# Substitutions in a minibinder against a glyoxalase-like protein

The target is a bacterial glyoxalase-like domain-containing protein.

Target sequence: MNARIDHLVIAADSLEQGAAWCAATFGVRPAGGGKHAFMGTHNQVMAISSESFPDCYLEVIAIDPDAPAPGRARWFGLDHPALRDALRDSPRLVHAVARTQKIETLCRELDSLALNPGELLAAQRETPYGLLKWRITVRQDGRLECSGALPSLIHWQGEHPCAHLPPTDLSLRQLALRGIPRQAVDVLQLPAVDTDPIDGNVPLDAVQQAPLTATLESPRGRVVLDAWHIGG

Starting binder: GFDVTLMLFGADGRLRAAAQRYLRPSDPRLSVQLDNLLVELERLSAEGNDPDGVEARVTVSPADPDSEITEPFTLEVWIDPTPDDR

The two are predicted to dock like this:
Amino acid sequence: MNARIDHLVIAADSLEQGAAWCAATFGVRPAGGGKHAFMGTHNQVMAISSESFPDCYLEVIAIDPDAPAPGRARWFGLDHPALRDALRDSPRLVHAVARTQKIETLCRELDSLALNPGELLAAQRETPYGLLKWRITVRQDGRLECSGALPSLIHWQGEHPCAHLPPTDLSLRQLALRGIPRQAVDVLQLPAVDTDPIDGNVPLDAVQQAPLTATLESPRGRVVLDAWHIGG
Amino acid sequence: GFDVTLMLFGADGRLRAAAQRYLRPSDPRLSVQLDNLLVELERLSAEGNDPDGVEARVTVSPADPDSEITEPFTLEVWIDPTPDDR
């Protein structure tokens, strides 16, 4: 199994803010989701599957104010003060996650390139439709590589979440990732993803483009989202 | 009901595994749910091959407004490496 885009991550100040933003932006509200008490977050999800991006969903994720402190940095950079400030104004696209059946191999290959995708976290939670089990790369500091452009890797150890998500009128049409080293692009080999790799000679502050750009088709028309990143 | 969250940390302090279950004391399947969590704890502990041991943290927290508990609480347990894991 090659790696392919699994889901987009929209960070929000609260799930209420995120859901309202989805309705205003796309004309579609997320449903489903759950709590990740071990990270002190909760989410809502919706399908964004397309021919180019099968079994793909959009995650709206926020710090859960009712959760106990997780005792570690939260995933997706959610504890970063600059992101927290940005989320007060609006939800932000921050990341894309790629699924694989070869997660250990891909992690070793990325590590050999001096990239830190994070260590594998084995996680599971109950849903009304059964137990979700997965392994995901998470850095100890919760931060994302390449300003979020390098996908975190996920390995689903059972039924994929999209199996129980209702279809929506929202679909992922295009995804561009920028600022990933060429060798890492070659490791991931993501189908249908537009990449603009770097060879290590272009400073990040000289690039005026967002690390991710997602184009979605929705009931409100075509929506283009540029990812938030530190300095952007 | 309430959530039971198990977190397993290696000796380096890094989170290695987490499992979460929703439990309701009135659920007639409660004992099955608890047995499944215990089996998962044993499996996650066995998958840890940390020569210095594994810290388990168990947090019980309210899952909904009508929860049987009002505030979360946490228990910490140290699990030594299994010397004869087959």

All structures and binding outcomes here are computed predictions, with no measurements behind them.

## Step 1: Q20F

Binder Gln20 hydrogen-bonds to the target backbone at Lys35 and Ala37, pairs backbones with Gln124 and rests against Arg125. In the Q20F variant, predicted binding is far weaker than in the starting design, which remains the parent. No reliable pose emerges, possibly because a phenyl ring cannot replace the amide's hydrogen bonds.

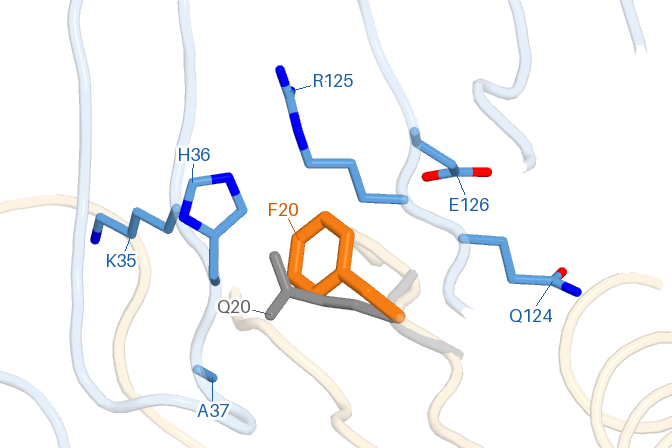
Q20F laid onto the parent's pose, with the old side chain gray, the new one orange and target residues, including Lys35, Ala37 and Arg125, blue. In every panel, a dashed line is a polar contact in that particular model; the text goes by what most predictions agree on, which may be fewer bonds.

## Step 2: R14H

Arg14, in a binder loop, forms a salt bridge with target Glu119 and a hydrogen bond with Gln140. The variant's predicted engagement intensifies, making it the new parent. His14 touches both target residues and hydrogen-bonds to Glu119. These contacts don't explain why it beats arginine.

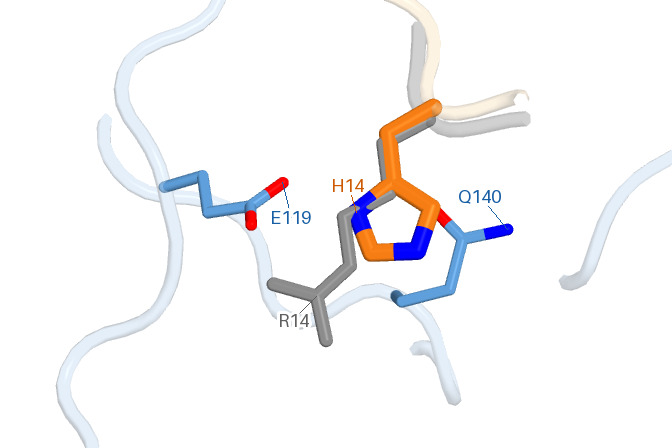
R14H beside target Glu119 and Gln140.

## Step 3: R16K

Arg16, on the binder's second strand, pairs backbones with target Ala122. The modelled affinity with R16K roughly equals the parent's, so the parent stays. Lys16 keeps the pairing and adds a salt bridge to target Glu119, which may only just repay the cost of stripping water from the charges.

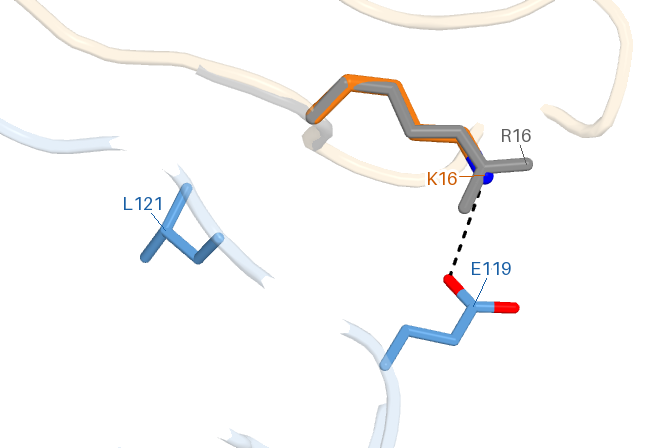
R16K near target Glu119 and Leu121.

## Step 4: H14N/A18S

Binder His14 contacts target Glu119 and Gln140, while binder Ala18 sits against target Phe38 and pairs backbones with Ala122 and Gln124. The binder bearing H14N/A18S is predicted to underperform the parent by a wide margin. Asn14 hydrogen-bonds to Gln140 but loses Glu119, and Ser18 keeps alanine's contacts while bringing a hydroxyl near a hydrophobic ring. Either could be responsible.

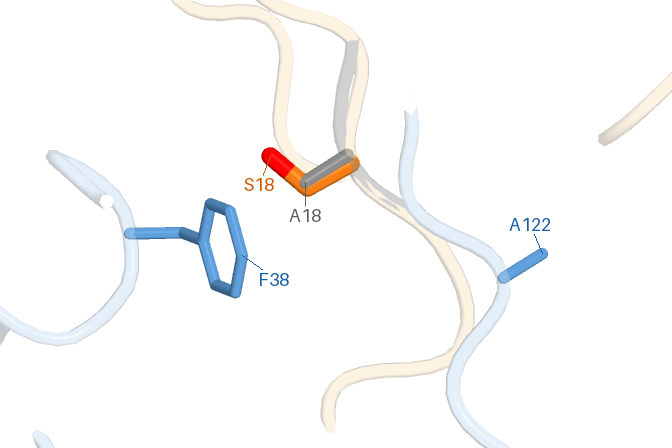
A18S with target Phe38 and Ala122.

## Step 5: A19L/Q20G/L44I

Binder Ala19 touches target Gln124, binder Gln20 links the target's Lys35 and Gln124 segments, and binder Leu44 has no lasting contact. In this variant, computed binding is weaker than in the parent. Leu19 still touches Gln124 and Ile44 grazes it, but Gly20 keeps only the Gln124 backbone pairing. Losing the amide plausibly outweighs a new salt bridge from binder Glu40 to target Lys133, though no substitution is isolated.

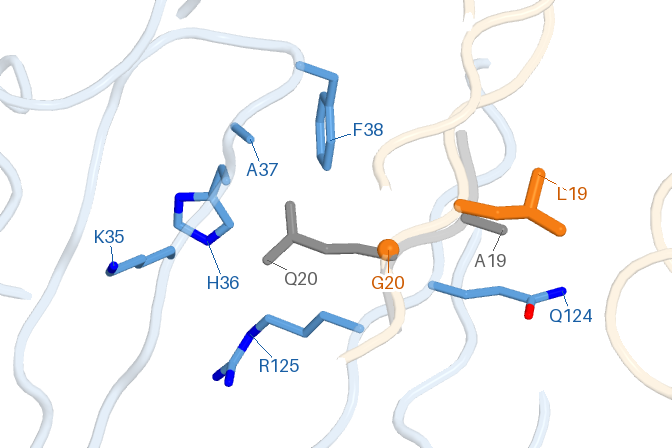
Q20G and A19L near target Lys35, Ala37 and Gln124.

## Step 6: D12E/Q20L/L44Y

Binder loop residue Asp12 lies near the like-charged target Glu119. The binder's Gln20 holds the target backbone, and its Leu44 has no steady partner. The variant's predicted engagement fades sharply, leaving no dependable pose. Leucine's lack of side-chain hydrogen bonds is one suspect, but the other substitutions may contribute.

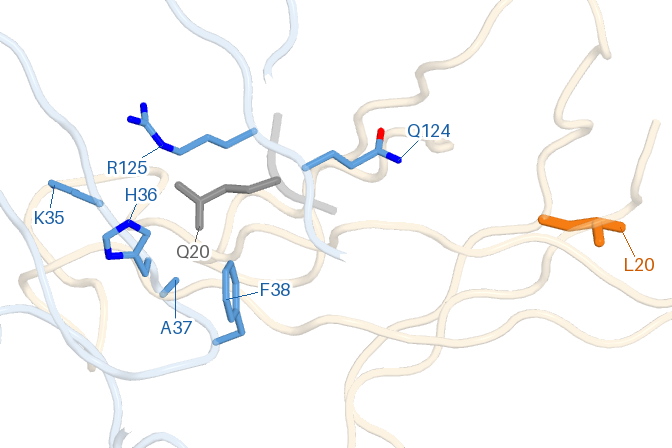
Q20L laid onto the parent's pose, near target Lys35, Ala37 and Gln124.

## Step 7: T5V/Y22E/N49D

Thr5, on the binder's first strand, rests on target Ala37 and Phe38. Binder Tyr22 hydrogen-bonds through its backbone to target Glu126, and binder Asn49 makes no stable contact. The expected affinity about equals that of the parent, which is retained. Val5 only brushes its neighbours and Asp49 stays uninvolved. Glu22 keeps the backbone bond, which probably explains why it is tolerated.

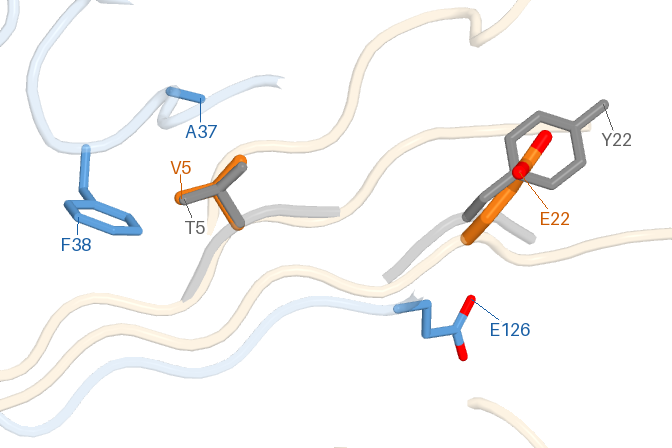
T5V and Y22E with target Ala37, Phe38 and Glu126.

## Step 8: H14Y

Binder His14 hydrogen-bonds to target Glu119 and leans on Gln140. The binder bearing H14Y is predicted to underperform the parent. Tyr14 retains only Gln140, suggesting that the Glu119 contact matters. Binder Asp12 no longer sits near that like charge, but any relief is evidently insufficient.

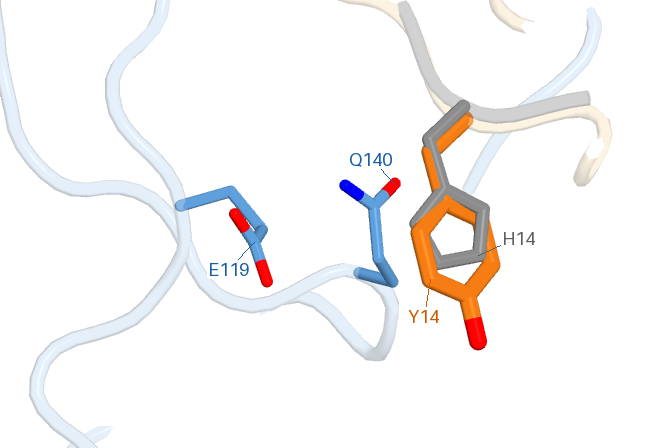
H14Y beside target Glu119 and Gln140.

## Step 9: R57P

Arg57, on the binder's fifth strand, has no regular target contact. In the R57P variant, modelled binding is far weaker than in the parent, and the pose is uncertain. Proline lacks a backbone NH and fits strands poorly, so it probably disturbs the binder's own fold.

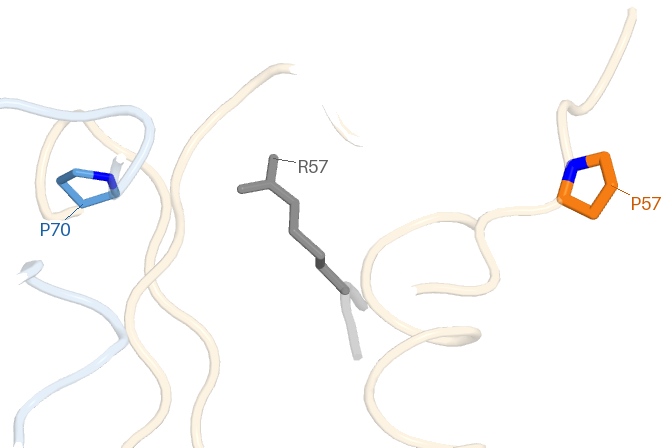
R57P laid onto the parent's pose, with target Pro70.

## Step 10: T5V/R16K

Binder Thr5 touches target Ala37 and Phe38, and binder Arg16 pairs with target Ala122. The variant's predicted engagement remains about steady, so the parent stands. Val5 keeps Ala37 alone, while Lys16 again bridges to target Glu119 without apparent net benefit.

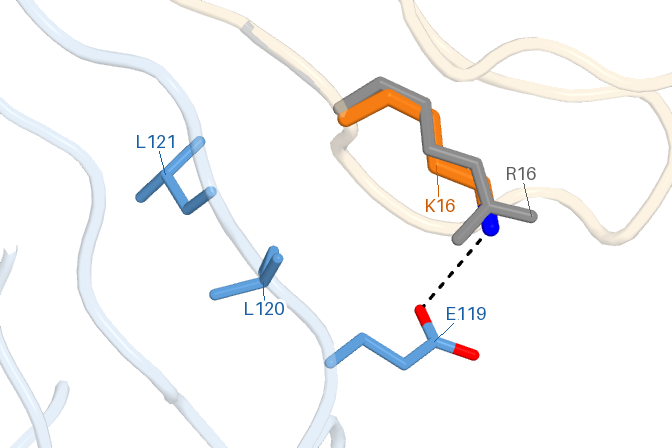
R16K with target Glu119, Leu120 and Leu121.

## Step 11: F9Y/R16K/W78R

Phe9 and Trp78, on the binder's first and sixth strands, lack steady target contacts, while its Arg16 pairs with target Ala122. The computed affinity exceeds the parent's, and all three substitutions carry forward. Tyr9 grazes target Pro70, Lys16 bridges to target Glu119, and Arg78 finds no lasting partner. Since R16K alone is neutral, the gain likely needs at least one of the others, but the contacts don't show why.

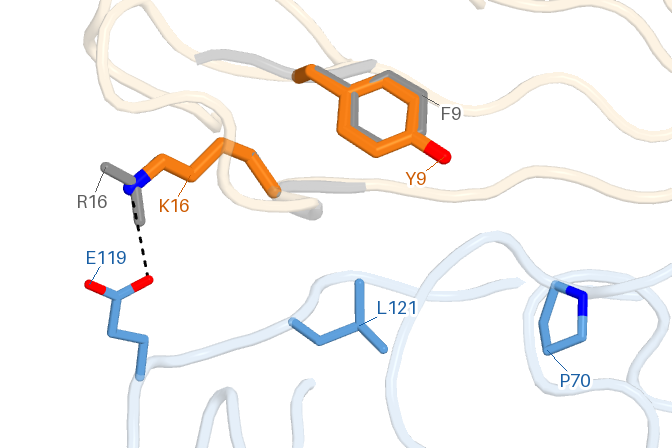
R16K and F9Y with target Pro70, Glu119 and Leu121.

## Step 12: Y22M

Binder Tyr22 reaches target Glu126 through its backbone. The binder bearing Y22M is predicted to perform like the parent and is not kept. Met22 preserves that bond, so the aromatic ring seems dispensable.

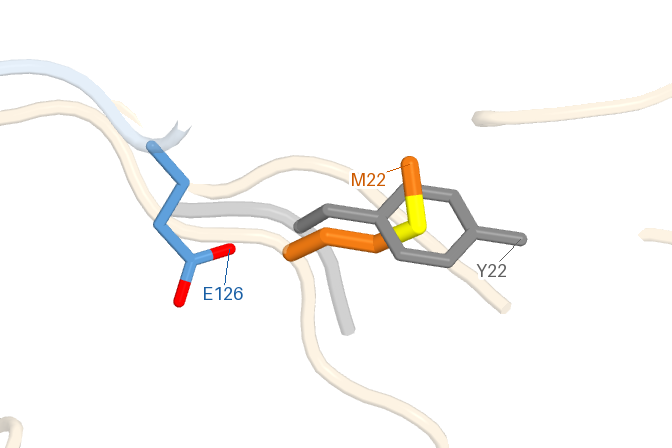
Y22M beside target Glu126.

## Step 13: T5V/R43I

Binder Thr5 lies against target Ala37 and Phe38. Arg43, on the binder's fourth strand, sits near target Lys133, another positive charge. In this variant, predicted binding is far stronger, and it becomes the parent.

Val5 touches Ala37, and Ile43 has no steady contact. Binder Gln20 gains packing against target Ala37 and Phe38 but loses its backbone pairing with Glu126. Target Gln124 trades a hydrogen bond with binder Glu40 for one with the backbone of binder Gln33, and binder Pro72 leaves target Pro68. Relief of charge repulsion is a plausible cause, since earlier T5V combinations are neutral, but R43I is not tested alone.

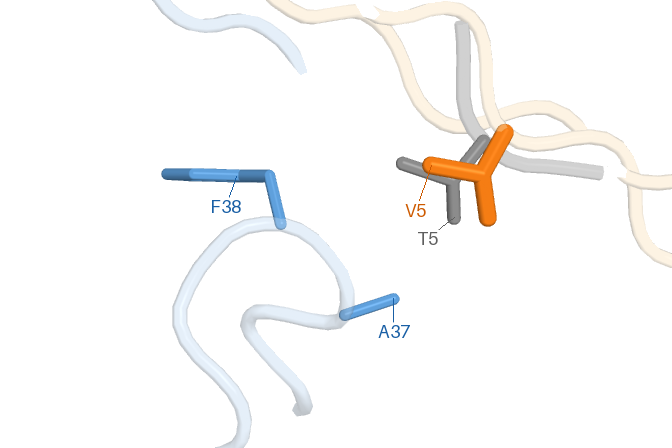
T5V with target Ala37 and Phe38.

## Step 14: A17F/Q20V

Binder Ala17 skims target Leu121 and Ala122, while binder Gln20 now contacts the whole target stretch from Lys35 to Phe38. The variant's modelled engagement fades markedly. Phe17 meets target Ala122 and Gln124. Val20 touches Phe38 and pairs backbones with target Gln124 and Glu126, but loses the hydrogen bonds to Lys35 and Ala37. That loss likely hurts, although Phe17's bulk may too.

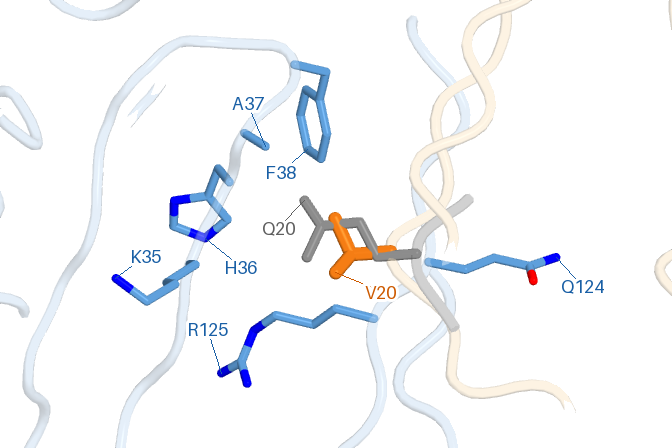
Q20V near target Lys35, Ala37, Phe38 and Gln124.

## Step 15: V5K/Y22T

Binder Val5 touches target Ala37, and binder Tyr22 bonds to target Glu126. The predicted affinity trails the parent's by a long way. Lys5 still reaches Ala37, but Thr22 loses the backbone bond, and binder Leu15 and Gln20 both come off target Phe38. A charge beside this hydrophobic patch or the lost bond could be to blame. A new salt bridge from binder Arg21 to Glu126 doesn't compensate.

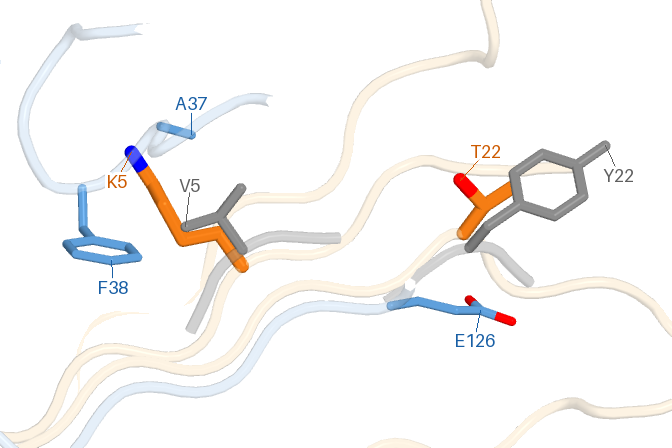
V5K and Y22T with target Ala37, Phe38 and Glu126.

## Step 16: A18L/V32N

Binder Ala18 sits against target Phe38, and Val32, on the binder's third strand, brushes target Gln124. The binder bearing A18L/V32N is predicted to underperform the parent severely. Leu18 adds target Leu121 and Ala123 as neighbours, and Asn32 hydrogen-bonds to the target backbone at Ala122. However, binder Met7 and Leu15 lose Phe38, and binder Val5 loses target Ala37. Leucine may crowd them out, though Asn32 could also contribute.

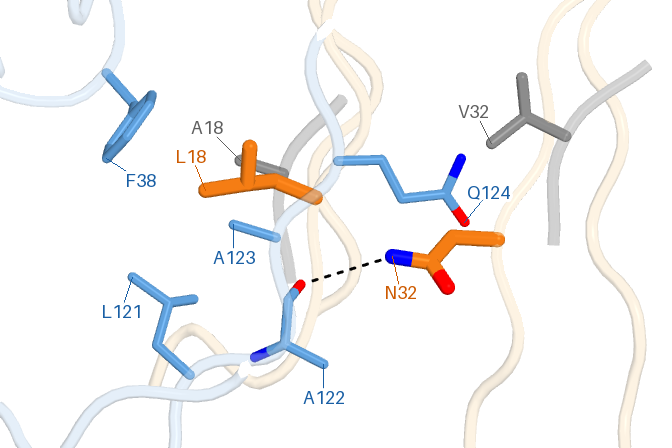
A18L and V32N with target Phe38 and Leu121 through Gln124.

## Step 17: A18I

Binder Ala18 touches target Phe38 while pairing with Ala122 and Gln124. In the A18I variant, computed binding is weaker than in the parent. Ile18 keeps those contacts and adds target Leu121, but binder Gln20 loses its packing against target Ala37. Extra bulk here seems to unsettle nearby contacts.

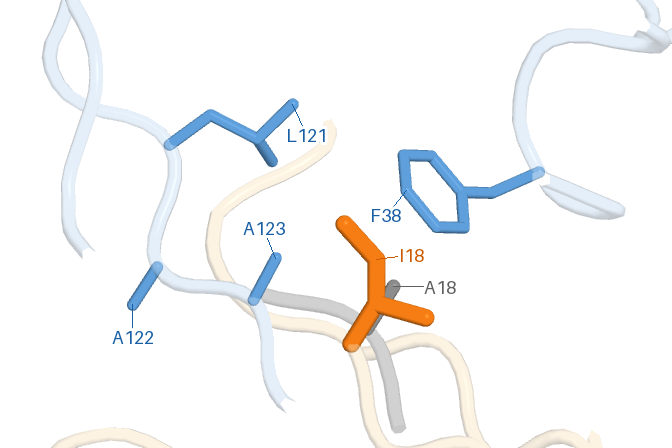
A18I with target Phe38, Leu121, Ala122 and Ala123.

## What the predictions favor

The best design comes from step 13 and carries T5V/F9Y/R14H/R16K/R43I/W78R. It is predicted to bind far better than the start, with a confidently modelled interface.

Final binder: GFDVVLMLYGADGHLKAAAQRYLRPSDPRLSVQLDNLLVELEILSAEGNDPDGVEARVTVSPADPDSEITEPFTLEVRIDPTPDDR

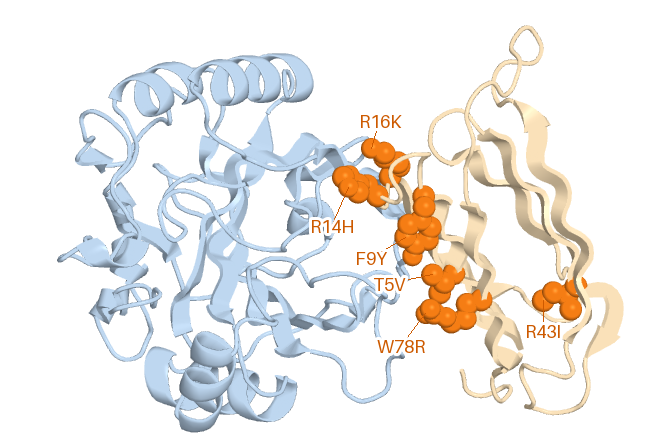
The final complex, with the target pale blue, the binder pale orange and side chains that differ from the start as orange spheres.

The predictions favor a binder strand whose positions 16, 18 and 20 pair backbones with target Ala122 and Gln124. Position 20 does best as glutamine, whose amide can also reach the target backbone at Lys35 and Ala37. Position 18 does best as alanine, probably leaving room for the binder's hydrophobic Met7 and Leu15 around target Phe38. Histidine is preferred at binder position 14, facing target Glu119 and Gln140. Binder position 16 accepts arginine or lysine, position 5 threonine or valine, and position 22 several side chains that preserve its backbone bond to target Glu126.

The models argue against replacing binder Gln20, enlarging Ala18 or putting proline into the fifth strand. Less certainly, because the evidence comes from combined substitutions, they disfavor positive charge at binder position 5, beside target Ala37, and at position 43, near target Lys133.